# Changing a helical minibinder against a DUF3277 family protein

The target is a DUF3277 family protein from *Thermomonas carbonis*.

Target sequence: MQNFYSQDKLRENMKKEGFETLAGDQAEFFLGGGSGTAWIIVTSGTRYVVSLRSDSVCSVFAQQADQKRTQSGFYDLVQSAPSPLIAKLASTTGLGPNTDETKTIAYTWSRPADASELLFVLTTSTSSKATAQAMASMSMVKKEG

Starting binder sequence: MSSKSEFIFFLLLVLVFAYSFKDSDNEEMKEILEKIMRQLKRALEEEDDEDKEELEEFMKRFE

This is the structural model for those sequences.
Amino acid sequence: MQNFYSQDKLRENMKKEGFETLAGDQAEFFLGGGSGTAWIIVTSGTRYVVSLRSDSVCSVFAQQADQKRTQSGFYDLVQSAPSPLIAKLASTTGLGPNTDETKTIAYTWSRPADASELLFVLTTSTSSKATAQAMASMSMVKKEG
Amino acid sequence: MSSKSEFIFFLLLVLVFAYSFKDSDNEEMKEILEKIMRQLKRALEEEDDEDKEELEEFMKRFE
């Protein structure tokens, strides 16, 4: 199961395309205190970051994203899991903050017979002072039980 | 415009997801990724022509 989930190709493409890597202290926020690599992408007048942790958690960050539109788009994406994957709302405990300005939503996609599932997490902020207004992560995690 | 930012955010998320399984031998996962990419391309058609062309060129960098 885990053998088909690999981020080596993503890492290779980011290097091939020459996206700028963030330096260690600049990358720390985007790696959540973990180890890995973060790339900055500037397109259409704004900044995005793609980060890849050594534990295989991928994340995308965006500045200037609207919280409600981003939440709506995330729901549309994760609730439309293609058959045979089943989408389930997941607990956000330990996955991100839930405050007045910052909201975290999580979903899993899984096949009933698989030991692993995909975990998608979205954190959005309305604060213009936040480093990013949207962050989404994807990881392959083992099912409980 | 701000809707463009959300579109690019989700484009990057889907591309990161697609790259994670690009060379997988799991045919069901590849088919799922193709369906998701088609949905994203359909949403792209609603952008104006200049934005659409820029986004399509950006998408090619991840082929």
């Amino acid at each position: 199961m885990q053998n088909f989930y690999s981020q080596d190709k993503l890492r290779e493409n980011m290097k091939k395309e020459g996206f700028e890597t963030l330096a260690g202290d600049q990358a720390e926020f985007f790696l959540g205190g973990g180890s890995g690599t973060a790339w900055i992408i500037v397109t259409s007048g704004t900044r995005y970051v793609v980060s890849l942790r050594s534990d295989s958690v991928c994340s995308v960050f965006a500045q200037q994203a609207d919280q409600k539109r981003t939440q709506s788009g995330f729901y549309d994406l994760v609730q439309s899991a293609p058959s045979p994957l089943i989408a389930k709302l997941a607990s956000t405990t330990g996955l991100g903050p839930n405050t007045d300005e910052t909201k975290t939503i999580a979903y899993t996609w899984s096949r009933p017979a698989d030991a692993s599932e995909l975990l998608f997490v979205l954190t959005t902020s309305t604060s213009s002072k936040a480093t990013a207004q949207a962050m989404a992560s994807m990881s392959m995690v083992k099912k409980e039980g | 415009m701000s809707s463009k930012s959300e579109f690019i955010f989700f484009l990057l998320l889907v591309l990161v997801f697609a790259y994670s399984f690009k060379d997988s031998d799991n045919e069901e996962m590849k088919e799922i990724l193709e369906k998701i990419m088609r949905q994203l391309k359909r949403a792209l058609e609603e952008e104006d022509d200049e934005d659409k062309e820029e986004l399509e060129e950006f998408m090619k960098r991840f082929e």

All structures and outcomes here come from computational prediction, not measurement, and real binding may differ.

## Step 1: Glu6→Tyr/Leu13→Phe

In the binder's first helix, Glu6→Tyr/Leu13→Phe is predicted to impair binding. Binder Glu6 originally forms a salt bridge with target Arg69, while binder Leu13 rests against target Val60 and Ala136. The variant cannot be placed reliably, so either bulky ring could be responsible. The starting design remains the running best.

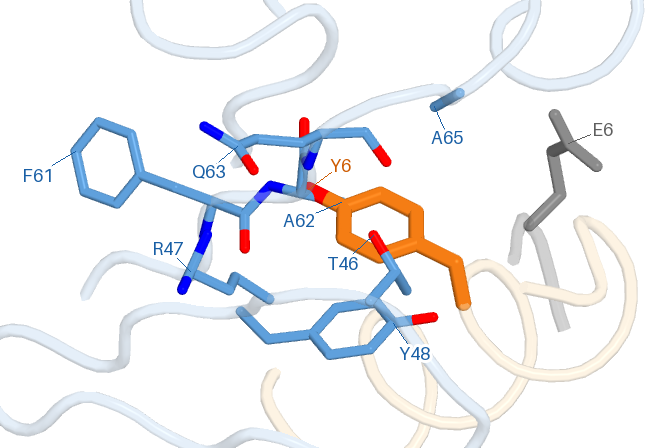
Glu6→Tyr, overlaid on the earlier pose near target Tyr48, Phe61 and Ala62, with the old side chain gray, the new one orange and target residues blue. The close-ups each come from a single predicted structure, whose polar contacts are dashed; the text follows the consensus of the predictions, so the two can differ.

## Step 2: Phe9→Asn/Phe17→Leu

With Phe9→Asn/Phe17→Leu, predicted affinity decreases. Binder Phe9 occupies a hydrophobic patch including target Val60, Phe61, Ala62 and Ala136, and binder Phe17 meets target Leu118, Phe120 and Met138. No dependable pose emerges without these rings, plausibly because smaller replacements cover too little nonpolar surface. Neither change is kept.

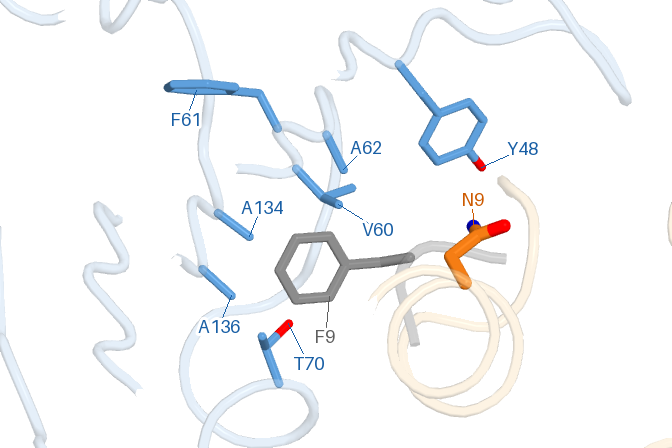
Phe9→Asn, overlaid on the earlier pose beside target Val60, Phe61, Ala62 and Ala136.

## Step 3: Leu12→Tyr

Leu12→Tyr, alone in the binder's first helix, is expected to hurt. The leucine lies against target Tyr48 and Val60, whereas the tyrosine variant has no trustworthy placement. A longer side chain with a polar tip may fit this greasy spot poorly, and the leucine stays.

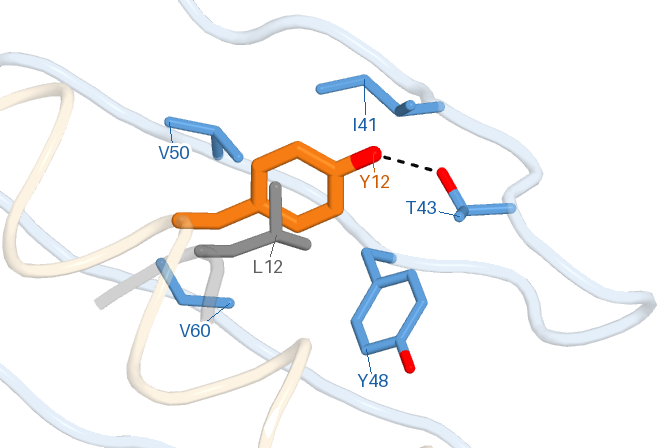
Leu12→Tyr near target Ile41, Thr43, Tyr48 and Val60.

## Step 4: Leu12→Phe/Phe21→Gln

Leu12→Phe/Phe21→Gln leaves predicted affinity about the same. The binder repositions, with its Phe12 reaching target Cys58, Phe120 and Met138. Binder residue 21 leaves target Phe4, Tyr5, Leu118 and Met140 and, as glutamine, hydrogen-bonds to target Tyr48. This looks like an exchange of one arrangement for a comparable one, and the running best is unchanged.

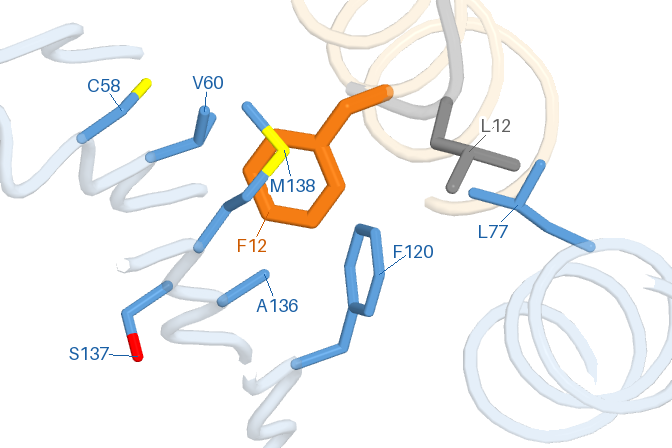
Leu12→Phe near target Cys58, Val60, Phe120 and Met138, with the old binder overlaid on the new pose.

## Step 5: Phe9→Ala/Phe62→Leu

The calculation disfavors Phe9→Ala/Phe62→Leu, and the pair is dropped. Alanine's methyl group probably cannot fill the space binder Phe9 occupies between target Val60 and Ala136. However, binder Phe62, in the third helix, also gives up the ring that meets target Phe19. With no credible pose, the cause stays unresolved.

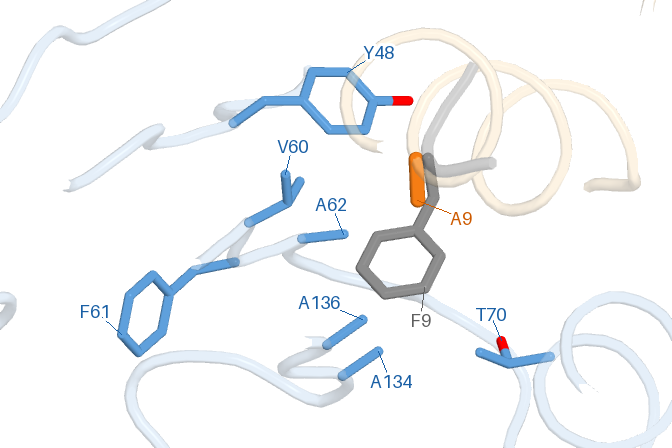
Phe9→Ala among target Val60, Phe61, Ala62 and Ala136.

## Step 6: Lys35→Leu

Lys35→Leu, in the binder's second helix, is predicted to improve binding greatly. The lysine only grazes target Pro82, but leucine settles against it, and a nonpolar side chain likely suits the proline ring better than a charged one.

The pose also adjusts: binder Ser5 and Phe9 engage target Tyr48, and binder Phe10 reaches target Leu77, although binder Ser2 loses its hydrogen bond to target Arg69. The benefit may therefore extend beyond the local contact. This variant becomes the running best.

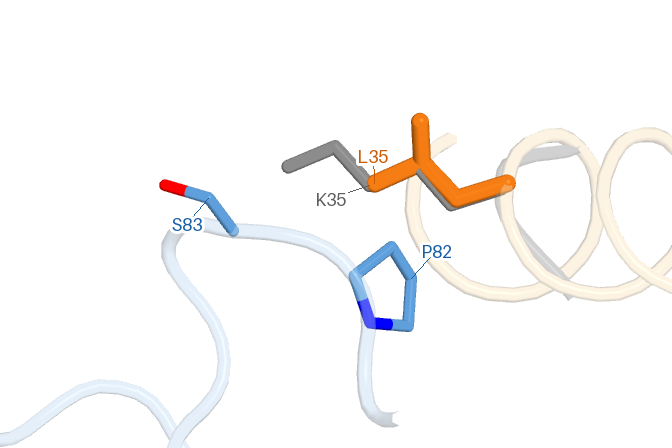
Lys35→Leu beside target Pro82 and Ser83, with the old binder overlaid on the new pose.

## Step 7: Phe17→Leu/Tyr19→Phe

The modelled interface deteriorates sharply with Phe17→Leu/Tyr19→Phe. In a shifted pose, binder Leu17 keeps target Met138 and finds Tyr5, but loses Cys58, Leu118 and Ser139. Binder Phe19 retains target Leu10 and Asn13 while losing Lys9. Both the smaller side chain at 17 and the missing hydroxyl at 19 could contribute, and neither is retained.

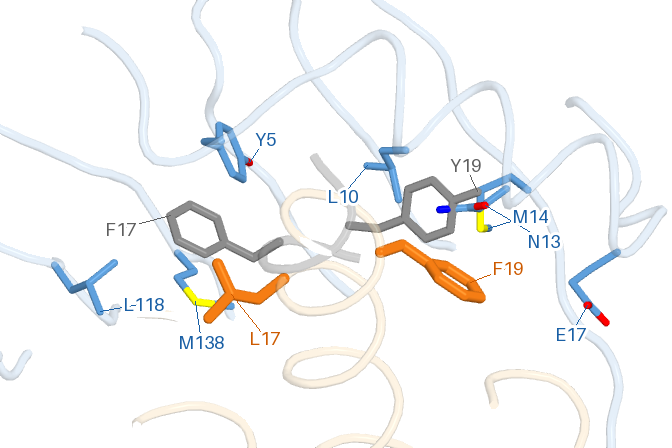
Phe17→Leu/Tyr19→Phe with target Tyr5, Leu10, Asn13, Leu118 and Met138.

## Step 8: Phe17→Ile/Leu33→His

Phe17→Ile/Leu33→His is expected to hurt. Binder Ile17 touches target Phe120 and Met138, and the binder moves, giving up the contacts its Ser5 and Phe9 make with target Tyr48. Binder residue 33 has no consistent target contact in either form. That points toward the lost ring, though histidine could disturb the binder's own fold. The pair is set aside.

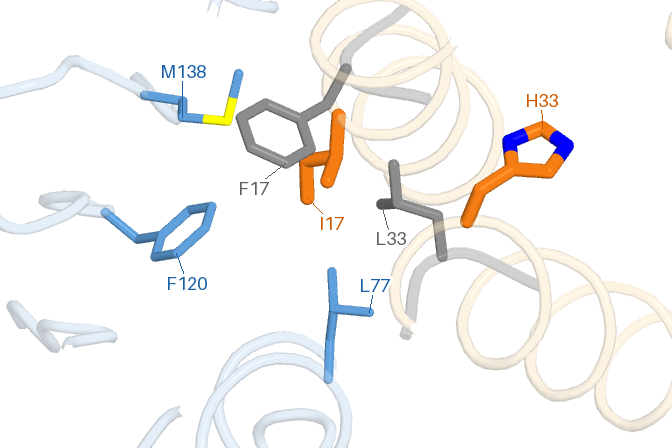
Phe17→Ile/Leu33→His with target Leu77, Phe120 and Met138, the old binder overlaid on the new pose.

## Step 9: Leu12→Gly/Phe17→Gln

Predicted affinity decreases steeply with Leu12→Gly/Phe17→Gln, so the running best stands. Glycine removes the binder side chain lying against target Tyr48, Val50 and Val60, and tends to destabilize helices. Glutamine puts a polar amide where binder Phe17 meets target Leu118 and Met138. Either could explain why no reliable pose is found.

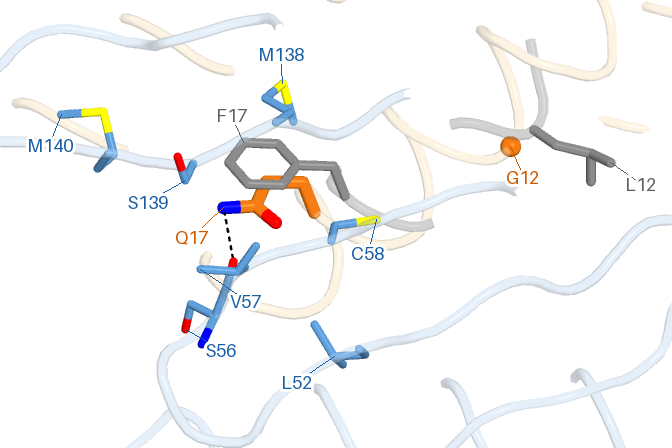
Leu12→Gly/Phe17→Gln, with target Cys58, Met138, Ser139 and Met140 shown.

## Step 10: Phe17→Leu/Ser20→Gln

Phe17→Leu/Ser20→Gln is strongly disfavored by the calculation and is discarded. The pose shifts, and binder Leu17 holds only target Met138. Binder residue 20 trades target Leu52 for Cys58 and a hydrogen bond to the target's Ser56 backbone. Replacing binder Phe17 has repeatedly accompanied losses, suggesting that its broad ring matters, although it is never changed alone.

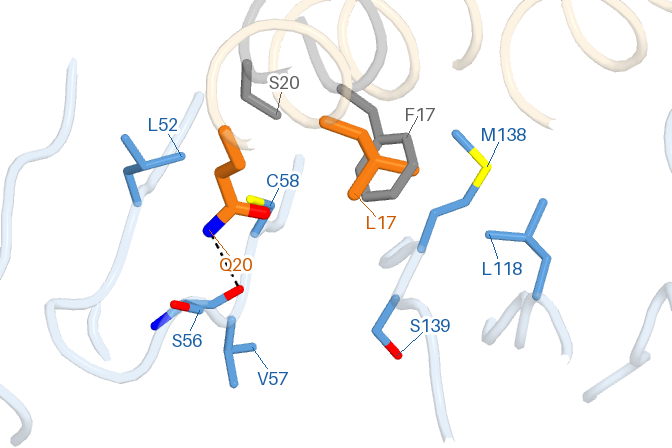
Phe17→Leu/Ser20→Gln near target Leu52, Ser56, Cys58 and Met138.

## Step 11: Ser5→Glu/Phe58→Trp

The modelled interface improves with Ser5→Glu/Phe58→Trp. Binder Glu5 keeps the backbone hydrogen bond to target Tyr48 and is long enough to hydrogen-bond to target Thr46 too. In the binder's third helix, Trp58 preserves contact with target Ile41 and Thr43, and its larger ring also reaches target Phe19. Either extension could supply the gain, and both enter the running best.

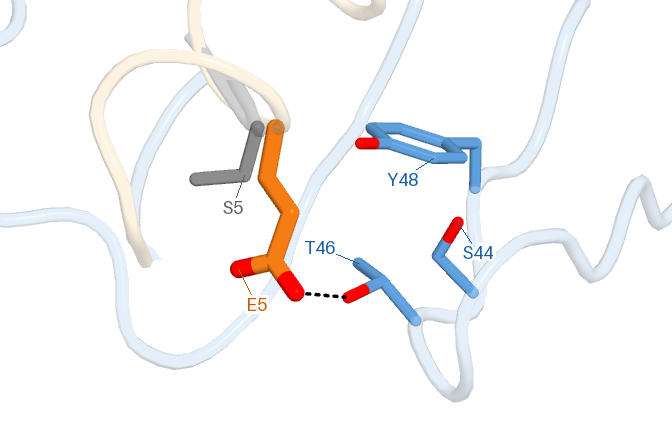
Ser5→Glu beside target Ser44, Thr46 and Tyr48.

## Step 12: Leu12→Tyr/Ser20→Ala

Leu12→Tyr/Ser20→Ala is predicted to impair binding. Binder Tyr12 hydrogen-bonds to target Thr43 and keeps Ile41 and Tyr48, but loses Val50. Binder Ala20 only skims target Leu52, which the serine contacted. The new hydrogen bond apparently does not compensate, consistent with tyrosine's result in step 3. Neither change goes forward.

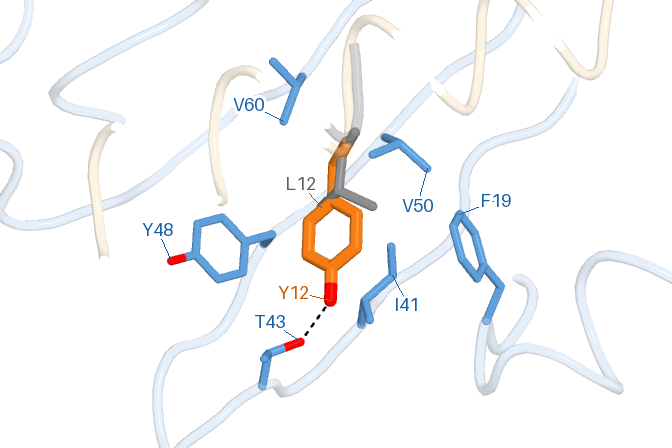
Leu12→Tyr among target Ile41, Thr43, Tyr48 and Val50.

## Step 13: Leu13→Glu/Arg42→Glu

Leu13→Glu/Arg42→Glu is expected to hurt severely. Binder Leu13 lies across the target strands carrying Cys58 to Val60 and Ala136 to Met138, while binder Arg42 has no regular target partner. The variant has no convincing pose. Burying a carboxylate at 13 is the likelier problem, though the charge reversal at 42 may contribute. Both are dropped.

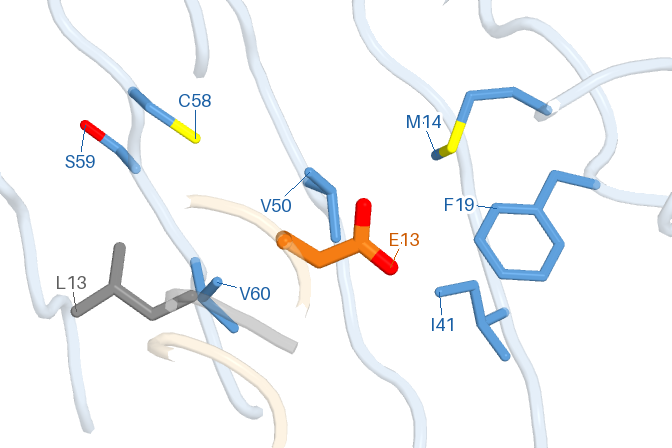
Leu13→Glu near target Val50, Cys58, Ser59 and Val60.

## Step 14: Ser20→Ala/Glu28→Gln

With Ser20→Ala/Glu28→Gln, predicted affinity decreases. Binder Gln28 removes a negative charge near target Asp114 and hydrogen-bonds to that residue and the target's Ser116 backbone. Binder Ala20 loses target Leu52 but makes a backbone hydrogen bond to target Ser6. These contacts do not readily explain the decline, although alanine at 20 also appears in step 12. The running best is unchanged.

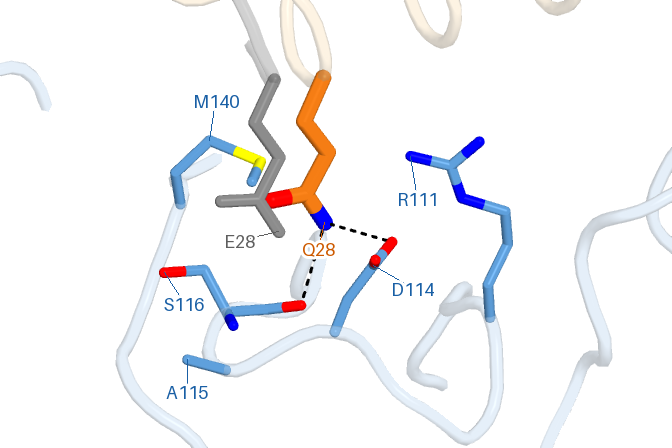
Glu28→Gln near target Arg111, Asp114 and Ser116.

## Step 15: Phe9→Ser/Ile36→Val

The modelled interface deteriorates badly with Phe9→Ser/Ile36→Val, and the pair is abandoned. Serine removes the binder ring that spans target Tyr48, Val60, Phe61 and Ala136, while valine shortens the binder side chain touching target Trp109. As with asparagine and alanine at 9, no reliable pose remains, which suggests Phe9 is an anchor.

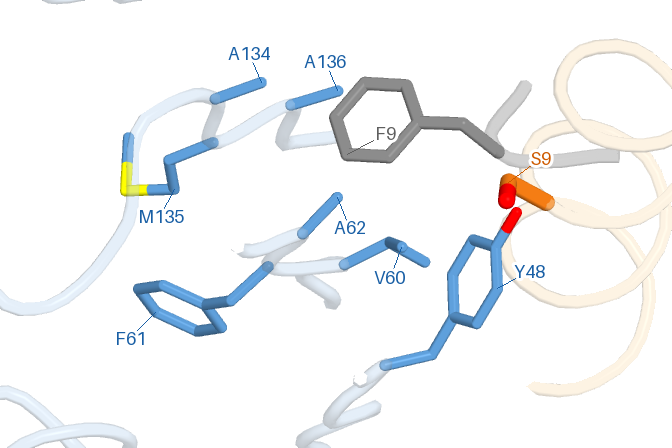
Phe9→Ser among target Tyr48, Val60, Phe61 and Ala136.

## Step 16: Val14→Ile/Tyr19→Gln

The calculation favors Val14→Ile/Tyr19→Gln. Binder Val14 only brushes target Met138, whereas the longer isoleucine makes hydrophobic contact with target Leu77. Binder Gln19 loses target Lys9 but stays against Leu10 and adds a hydrogen bond to Asn13. Together they seem to outweigh the lost salt bridge between binder Asp23 and target Lys9, and both join the running best.

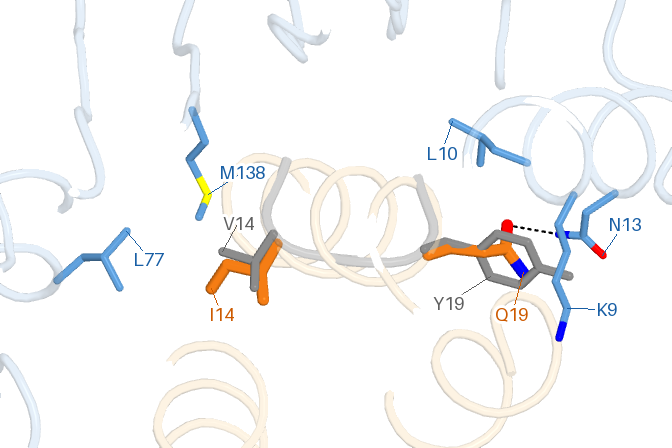
Val14→Ile/Tyr19→Gln with target Lys9, Leu10, Asn13, Leu77 and Met138.

## Step 17: Ile32→Ala/Glu54→Arg

Ile32→Ala/Glu54→Arg makes little difference to predicted binding. Binder residue 32 exchanges target Leu85 for Pro82 and Trp109. Binder residue 54 remains at the fringe, near target Thr43, with either charge. Both positions appear tolerant, at least in combination, but the changes are not adopted.

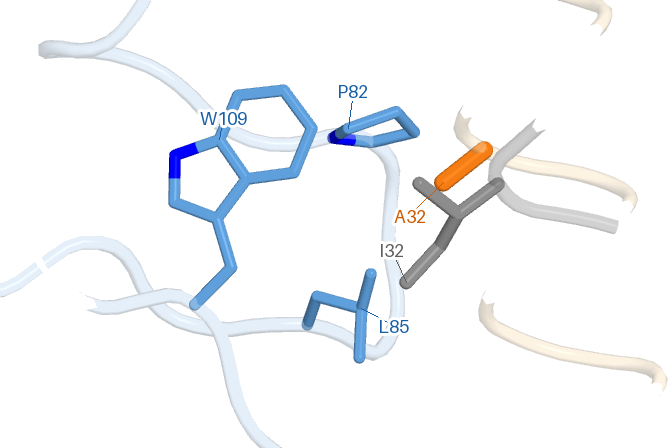
Ile32→Ala near target Pro82, Leu85 and Trp109, with the old binder overlaid on the new pose.

## Step 18: Glu6→Ile/Ser20→Asn

Predicted affinity increases with Glu6→Ile/Ser20→Asn. Binder Ile6 gives up the salt bridge to target Arg69 and instead lies against Arg69 and Thr70. Binder Asn20 trades a backbone hydrogen bond to target Ser6 for contact with target Leu10 and Cys58. Binder Phe10 also gains target Thr70 and Leu122. Closer packing may outweigh the lost polar interactions, though neither change is isolated. Both are kept.

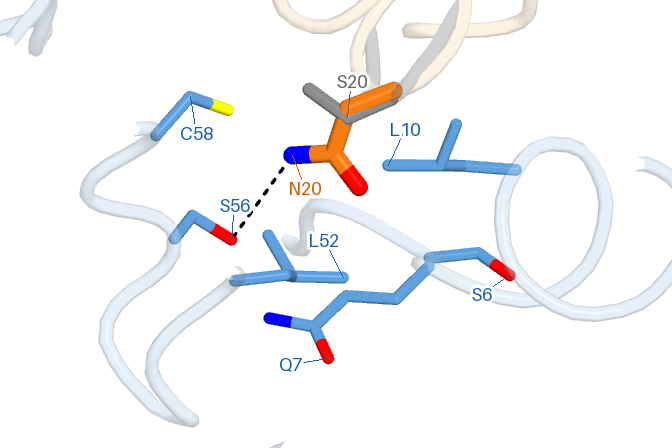
Ser20→Asn near target Ser6, Leu10, Leu52 and Cys58.

## The best design

The overall best carries Ser5→Glu/Glu6→Ile/Val14→Ile/Tyr19→Gln/Ser20→Asn/Lys35→Leu/Phe58→Trp. It is predicted to bind far better than the starting design, and its interface is modelled with confidence.

Final binder sequence: MSSKEIFIFFLLLILVFAQNFKDSDNEEMKEILELIMRQLKRALEEEDDEDKEELEEWMKRFE

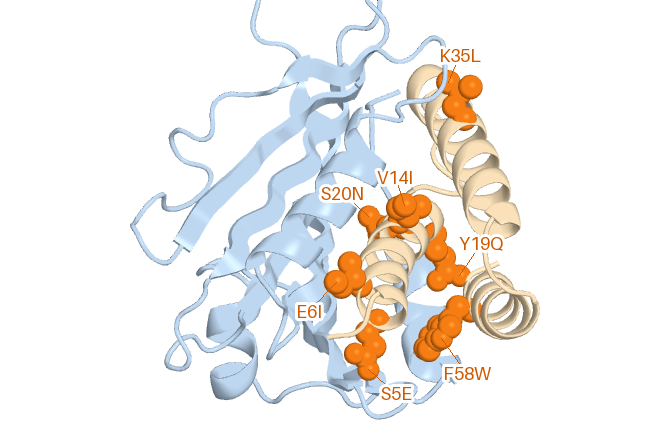
The final complex, with the target pale blue, the binder pale orange and side chains that differ from the start as orange spheres.

## What this target wants from a binder

The predictions favor a hydrophobic first helix lying across the target's strands. Binder position 9 suits phenylalanine, against target Tyr48, Val60, Phe61 and Ala136, as does position 17, against target Cys58, Leu118 and Met138. Leucine fits binder positions 12 and 13 between them, while binder Phe10 and Ile14 cover target Leu77.

Nonpolar side chains are also favored around this core: binder Leu35 against target Pro82, Ile6 beside target Arg69 and Thr70, and Trp58 over target Phe19 and Ile41. Polar groups suit the edges, with binder Glu5 at target Thr46, Gln19 at target Asn13 and Asn20 beside target Leu10. Of the retained changes, only Lys35→Leu is supported on its own.

The calculations argue against tyrosine at binder position 12. From paired changes, they also caution against smaller or polar residues at 9 and 17, glycine at 12, glutamate or phenylalanine at 13, and alanine at 20. Added hydrogen bonds do not appear to make up for lost hydrophobic contact in the core.